# Designing a nanobody against a Hymenobacter DUF5063 protein

The target is a DUF5063 domain-containing protein from an unclassified Hymenobacter.

Target sequence: MKYVPLVEMLGSESFQRFTTLSRHYCLLIESKEPVVPEAFLKQMQQVLLDLYSAALKLEWIDLQTNVEPEVPKTNLPLILRVIEGKLAAYRYYWSVFDPVSMDDIEPSCGDLHDDLGDIYKELKYSLLVFDLQTADSQENAAWQFKNDFVSHWSDHCINALRALHFFIQKVEN

Starting nanobody, numbered sequentially along the chain: DVQLQASGGGSVQAGGSLRLSCVASQNITNARYMGWYRQVPGSQRERVALINLEQRIYAGSVEGRFTISRDNAKNSIYLQMNNLKPEDSAVYYCRANFGDQYWGQGTQVTVSS

Predicted complex (target, then binder):
């Protein structure tokens, strides 16, 4: 398995771009500034495209630290209410649970608000860990950014992007 | 809500082996990572081994002696502990991250010299 030294990863342009985009995403979700829902659809489309592209360049590190710092958990119900306020009815879409399982053909209801909230929750947690600014916290955060992308929010991001695409098309027609 | 049940602890002489098991109440393919931790009374809980889709990571003190593995069909992870030393004596806990963190009940491992 290929691993990158932590110091090399932290100094790389690709990692710094990823963290910059992650902060931007979180700030857009957190913002109290009024936004028309249709404008927010387009903002989310652009930032999620950039974020996904940056996340593909994340590399595994060999996690040496045994110390796991603690940071506050996201109040997800509150964040979901904020997202609902920004997107209004732009929310539900059809999908399948496992798009590559030919045995699972029943439609399922996807939820754009949930997708955005899950992405926020995972990025915010790792950003808070990263911002503790110790060697252990930065190592844990760097590992967690990659692990969360691969194991979970990459799917939410792709599903959200698909939903955003079709919602935007309906608005412009 | 996830429940984790750890088992397989016991007493063994130094140089011996034990195999710990942890069974999850949810499909572990949905876990973002799982791991084994240990704690000696009066000390902080320390990570011993971690498994995700692509990596198996070990504390330096156990590398080469311990092996973490996963059996998705049995919804279980394992810790094979070989060449046990008295300093490996601890309560061992399994952990799973499904977005929220879940801990199993501990299982005592005691290694006599």
């Amino acid at each position: 398995m290929k691993y990158v030294p932590l110091v090399e990863m932290l100094g790389s342009e690709s990692f710094q771009r990823f963290t910059t985009l992650s902060r931007h995403y979180c700030l857009l979700i957190e913002s109290k500034e009024p936004v028309v829902p249709e404008a927010f659809l387009k903002q989310m489309q652009q930032v999620l495209l950039d974020l996904y592209s940056a996340a593909l360049k994340l590399e595994w590190i060999d996690l040496q630290t045994n110390v796991e710092p603690e940071v506050p958990k996201t109040n997800l119900p509150l964040i979901l209410r904020v997202i609902e306020g920004k997107l209004a009815a732009y929310r539900y879409y059809w999908s399948v649970f496992d798009p590559v399982s030919m045995d699972d053909i029943e439609p399922s209801c996807g939820d754009l608000h949930d997708d955005l909230g899950d992405i926020y929750k995972e990025l915010k947690y790792s950003l808070l860990v990263f911002d503790l600014q110790t060697a252990d916290s930065q190592e844990n955060a760097a590992w967690q950014f990659k692990n969360d992308f691969v194991s979970h929010w990459s799917d939410h991001c792709i599903n959200a992007l698909r939903a955003l695409h079709f919602f935007i098309q309906k608005v412009e027609n | 809500d996830v429940q984790l049940q750890a088992s397989g602890g016991g007493s063994v002489q130094a140089g011996g082996s034990l195999r710990l098991s942890c069974v999850a109440s949810q499909n572990i393919t949905n876990a973002r990572y799982m791991g084994w931790y240990r704690q000696v009374p009066g000390s902080q809980r320390e990570r011993v081994a971690l498994i995700n889709l692509e990596q198996r990571i070990y504390a330096g003190s156990v590398e080469g002696r311990f092996t973490i593995s996963r059996d998705n069909a049995k919804n279980s992870i394992y810790l094979q502990m070989n060449n046990l030393k008295p300093e490996d004596s601890a309560v061992y806990y399994c952990r799973a991250n499904f977005g929220d963190q879940y801990w199993g009940q501990g299982t005592q491992v005691t290694v006599s010299s």

Nothing here is measured; all structures and effects on binding are a model's predictions.

## Round 1: N52D/N97G

The binder's N52, in CDR2, hydrogen-bonds to target N147, while N97, in CDR3, grazes target Q144. The double mutant ranks far worse, leaving the starting design as the running best. It cannot be placed reliably on the target. An unpaired negative charge at 52 or a floppier CDR3 could be responsible.

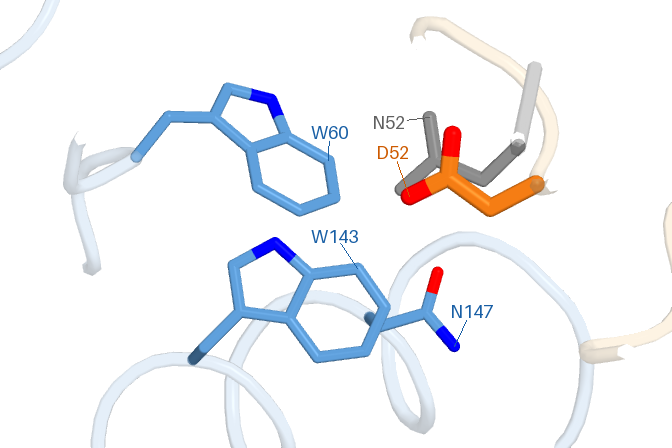
N52D near target W60, W143 and N147, with the old side chain gray, the new one orange and target residues blue. Here and below, any dashes link polar atoms that lie close in one sampled model; the description keeps to bonds found in a majority of the models.

## Round 2: R32T/G99Y

R32, in CDR1, forms a salt bridge with target E122 and contacts N147, S151 and H152; G99, in CDR3, only brushes target K121. This design is expected to be a stronger binder and becomes the running best. T32 trades the salt bridge for a hydrogen bond to target D148, and Y99 lies against and hydrogen-bonds to target K121 and H152. Binder R47 and R95 gain bonds to target N140 and Y125, respectively, while E54 loosens from target W60, suggesting a favorable reseating.

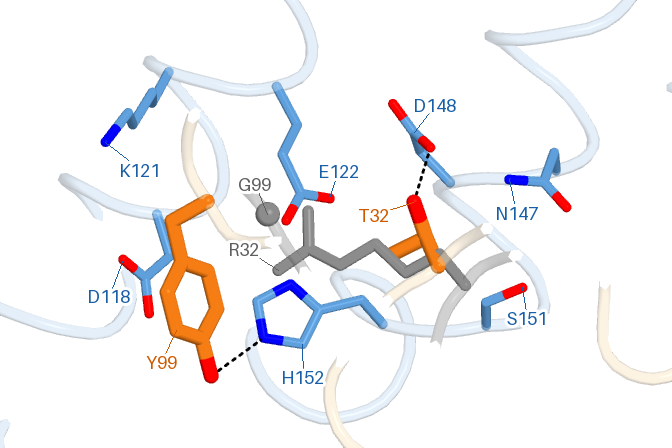
R32T/G99Y among target K121, E122, D148 and H152.

## Round 3: Q55H/A59L/Q101F

In CDR2, Q55 touches target M1 and W60 and hydrogen-bonds to W143, while A59 skims target N66. Q101, in CDR3, rests on target Y125. The combination ranks worse and is dropped. H55 adds contact with target Y3, L59 covers N66 and the F101 backbone bonds to target K73. These gains may not repay the lost hydrogen bonds from position 55 to W143 and from binder R95 to Y125.

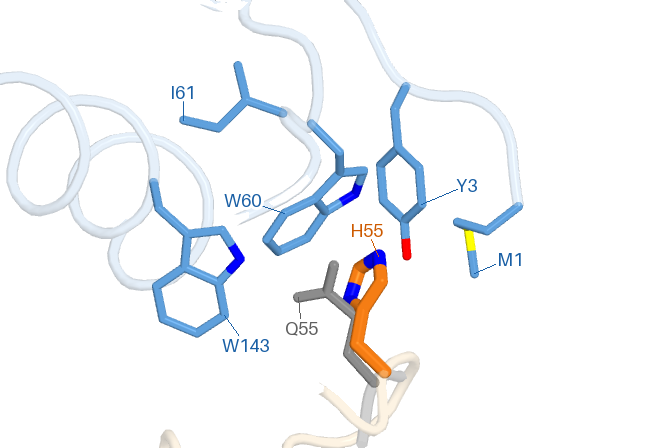
Q55H beside target M1, Y3, W60 and W143.

## Round 4: L50V/Y99R/D100I

L50, in CDR2, leans on target W143. In CDR3, Y99 engages target K121 and H152, and D100 touches target K73 and pairs with K121. The mutant is far inferior by the score and is discarded. No dependable structure emerges, but adding a positive charge and removing a negative one beside the target's lysines plausibly causes repulsion.

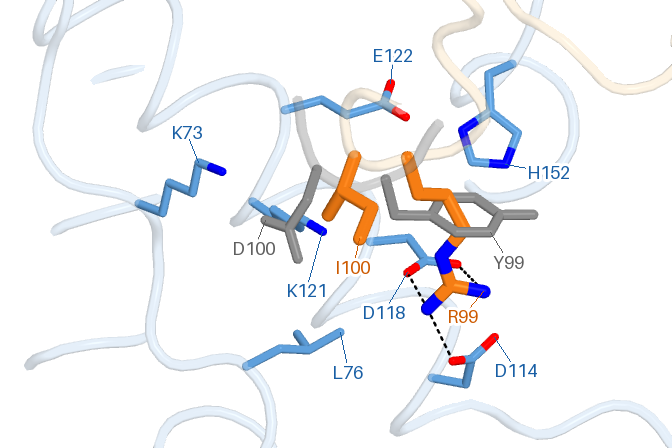
Y99R/D100I near target K73, D118, K121 and H152.

## Round 5: Q55F/N97Q/Y99E

Q55 bonds to target W143, N97 grazes target Q144 and D148, and Y99 bonds to target K121 and H152. These mutations are predicted to be very harmful and are not kept. F55 reaches target Y3 but cannot hydrogen-bond to W143, and Q97 remains peripheral. E99 loses the H152 bond and brings its carboxylate close to target D118, a likely electrostatic penalty.

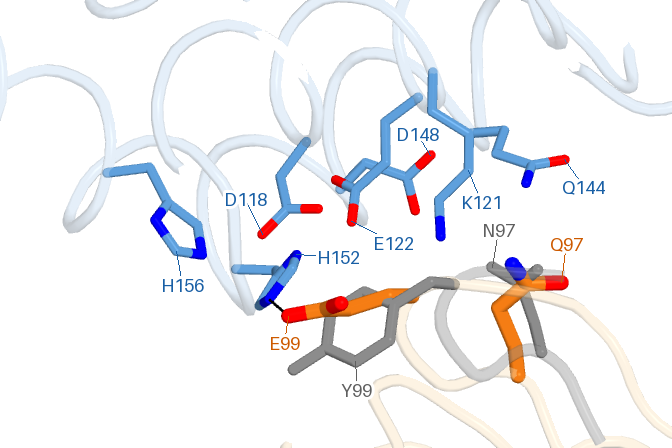
Y99E/N97Q with target D118, K121, Q144 and H152.

## Round 6: I57G/R95N/Y99W

I57, in CDR2, nestles against target L63 and W143. R95, in CDR3, forms a salt bridge with target E68 and bonds to Y125, while Y99 sits against target K121 and H152. The result is expected to be a much weaker binder, so the running best stands. G57 scarcely reaches L63, N95 makes no lasting contact, and W99 touches H152 without bonding to it. Losing hydrophobic packing and a charge pair together probably explains the drop.

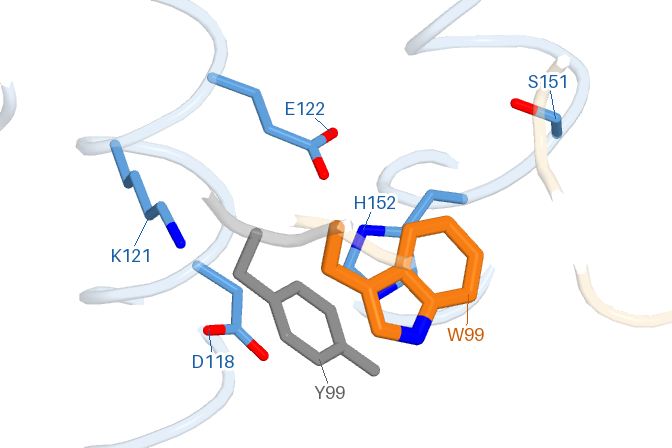
Y99W beside target K121, S151 and H152.

## Round 7: L53K/E54Y/Y99S

In CDR2, L53 rests on target S151 and E54 just reaches target M1 and W60; Y99 still engages target K121 and H152. The design ranks better, and all three mutations are carried forward. K53 has no stable partner, but Y54 fits against target W60 and V150 and bonds to the V150 backbone, while S99 bonds to target E122. A ring may suit this nonpolar patch better than glutamate, although its contribution is not isolated.

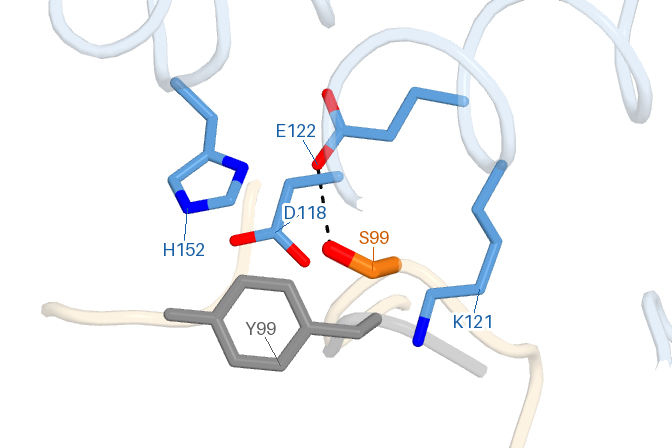
Y99S near target K121, E122 and H152.

## Round 8: Y33L/I57L/D100Q

Y33, in CDR1, hydrogen-bonds to target E68 and lies on W143. I57 touches target L63 and W143, and D100 pairs with target K121. The variant ranks far worse and is set aside. Both leucines preserve the nonpolar contacts, but L33 cannot bond to E68 and Q100 gives up the salt bridge. Binder T32 and S99 also lose their bonds to target D148 and E122, so the cost may be an accumulation of polar losses.

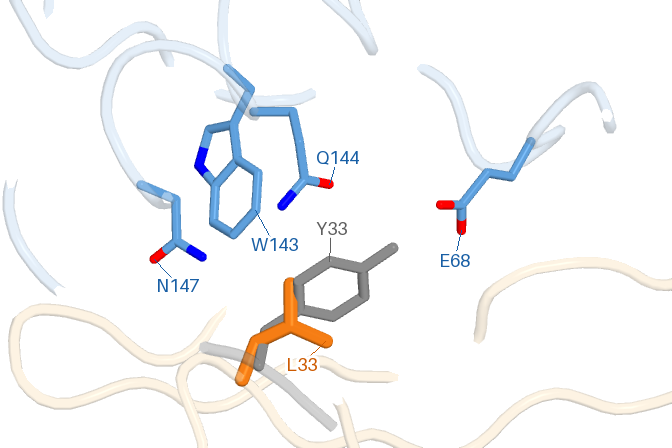
Y33L among target E68, W143 and Q144.

## Round 9: Y54L/N97A/Q101L

Y54 contacts target W60 and V150, N97 skims target Q144 and D148, and Q101 contacts target K73 and Y125. The set is predicted to be harmless but brings no gain, and is not adopted. L54 exchanges V150 for target M1, A97 makes no steady contact, and L101 preserves glutamine's interactions. The bond from Y54 to V150 thus appears dispensable.

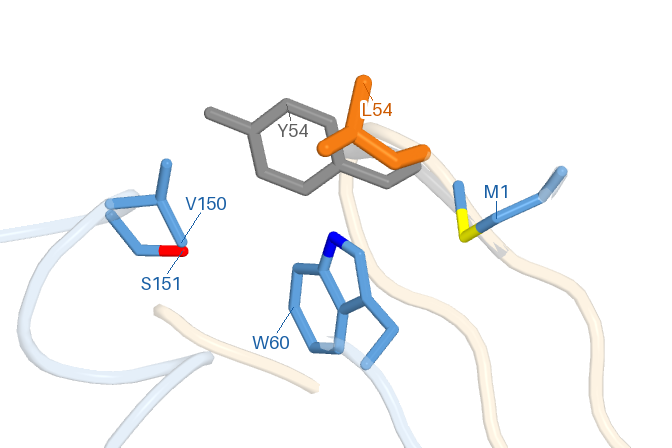
Y54L beside target M1, W60 and V150.

## Round 10: Y54R/N97Q/D100Q

Y54 again starts on target W60 and V150, N97 near target Q144 and D148, and D100 paired with target K121. The mutant ranks about level with the running best, which is retained. R54 touches target M1 and V150, Q97 reaches target Y125, and Q100 bonds to the backbone of target T74. These contacts may offset the missing salt bridge, and D100Q alone seems unlikely to explain round 8.

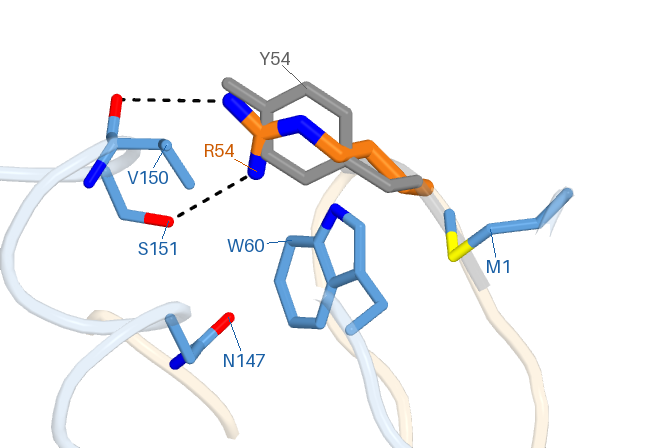
Y54R near target M1, W60 and V150.

## Round 11: Y33R/Y54F/S99G

Y33 bonds to target E68, Y54 to the backbone of target V150, and S99 to target E122. The new design is superior by the score and takes over as the running best. R33 forms a salt bridge with E68 and bonds to target Q144 while staying on W143. F54 still covers target W60 and V150, G99 makes only glancing contacts, and binder K53 now bonds to the backbone of target S151. The added charge pair is a plausible cause, though the mutations are not separated.

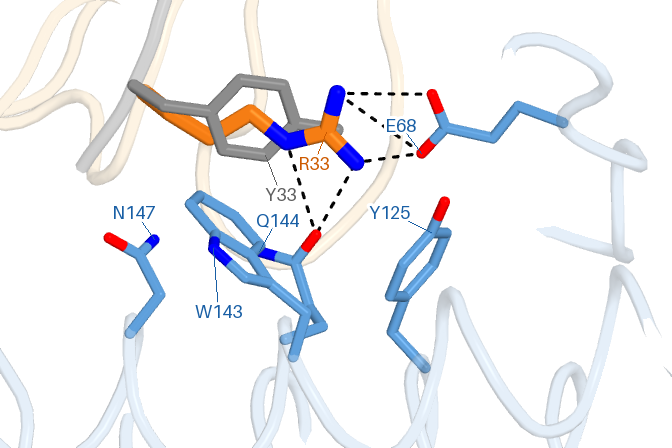
Y33R with target E68, W143 and Q144.

## Round 12: N52A/D100E

N52 touches target W143 and bonds to N147; D100 now touches target K73 and bonds to the T74 backbone. Predicted binding is essentially unchanged, and neither mutation is kept. A52 retains W143 without the N147 bond, and the longer E100 extends to target K121 and Y125. Loss of the N147 bond alone therefore seems a poor explanation for round 1.

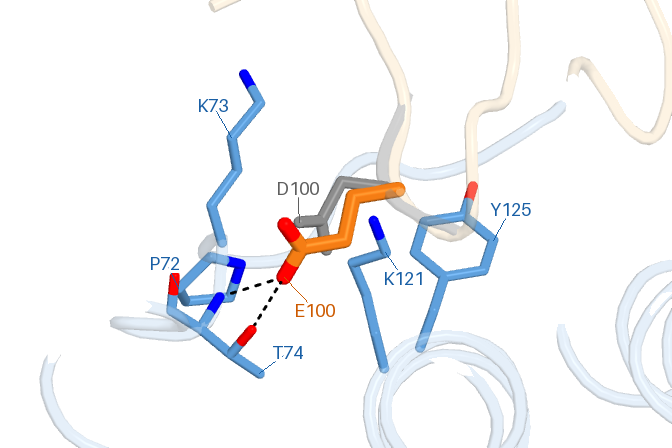
D100E among target K73, T74, K121 and Y125.

## Round 13: T32R/Q55I/Q101L

T32 contacts target N147, D148, S151 and H152; Q55 touches target M1; and Q101 contacts target V71, K73 and Y125. The mutant is expected to be a far weaker binder and is rejected. Its placement is too uncertain for contacts to explain why. Since Q101L is tolerated in round 9, suspicion falls on I55 or on R32, which the starting design accommodates but the altered loops may not.

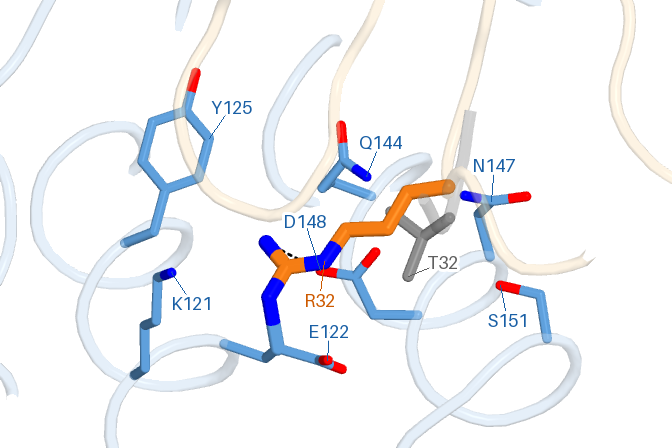
T32R near target E122, N147, D148 and S151.

## Round 14: R33Y/F54L/Q101F

R33 engages target E68, W143 and Q144, F54 covers target W60 and V150, and Q101 contacts target V71, K73 and Y125. The variant is comparable by the score, and the running best stays. Y33 hydrogen-bonds to E68, L54 shifts to target M1, F101 adds target E70, and binder Q55 regains its bond to W143. Either these contacts compensate, or arginine's advantage at 33 is modest.

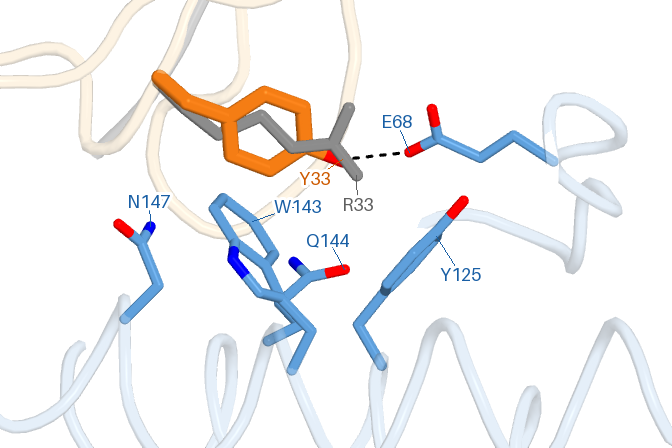
R33Y beside target E68, W143 and Q144.

## Round 15: N30D/N52A/F54L

N30, in CDR1, has no regular target partner, whereas N52 contacts target W143 and N147, and F54 target W60 and V150. The combination is predicted to be neutral and is not carried forward. D30 grazes target H152, A52 stays on W143, and L54 makes only faint contacts. Neither the N147 bond nor the ring at 54 appears essential.

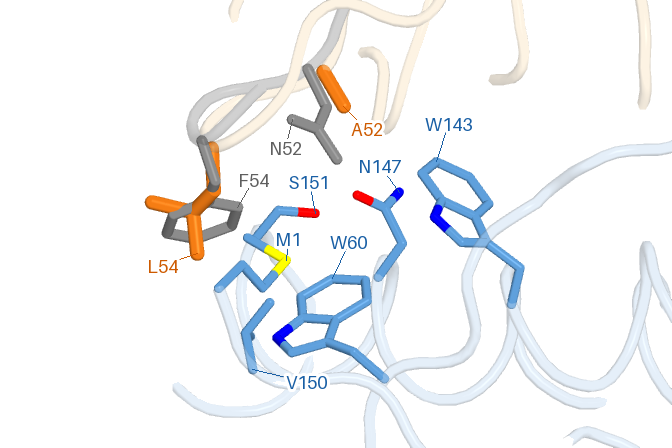
F54L/N52A with target W60, W143, N147 and V150.

## What the predictions favor

The overall best design is that of round 11, which carries R32T/Y33R/L53K/E54F. It ranks far better than the start, and its interface is predicted with confidence.

Final sequence: DVQLQASGGGSVQAGGSLRLSCVASQNITNATRMGWYRQVPGSQRERVALINKFQRIYAGSVEGRFTISRDNAKNSIYLQMNNLKPEDSAVYYCRANFGDQYWGQGTQVTVSS

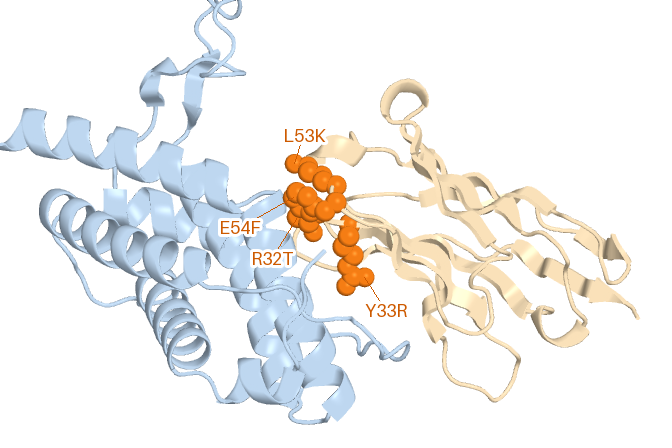
The final complex, with the target pale blue, the binder pale orange and side chains that differ from the start as orange spheres.

The predictions favor a binder that surrounds target E68 with positive charges and hydrogen-bond donors, supplied here by R33, R95 and the unmutated framework residues Y37 and R47. Tyrosine also serves at 33. Nearby, hydrophobic binder L50 and I57 cover target W143, with I57 also reaching L63. Every design that alters 50, 57 or 95, or puts leucine at 33, ranks far worse, though always alongside other mutations.

Around this core, the better designs have threonine at binder position 32, bonding to target D148, and retain Q55, whose replacements appear only in inferior designs. Position 54 fits an aromatic ring against target W60 and V150 but tolerates leucine or arginine. Position 99 can stay small, and 100 and 101 accept some variation. On the evidence of combined mutations, the charges to avoid are an acid at 52, an acid at 99 beside target D118, and arginine at 99 together with loss of D100 near the target's lysines.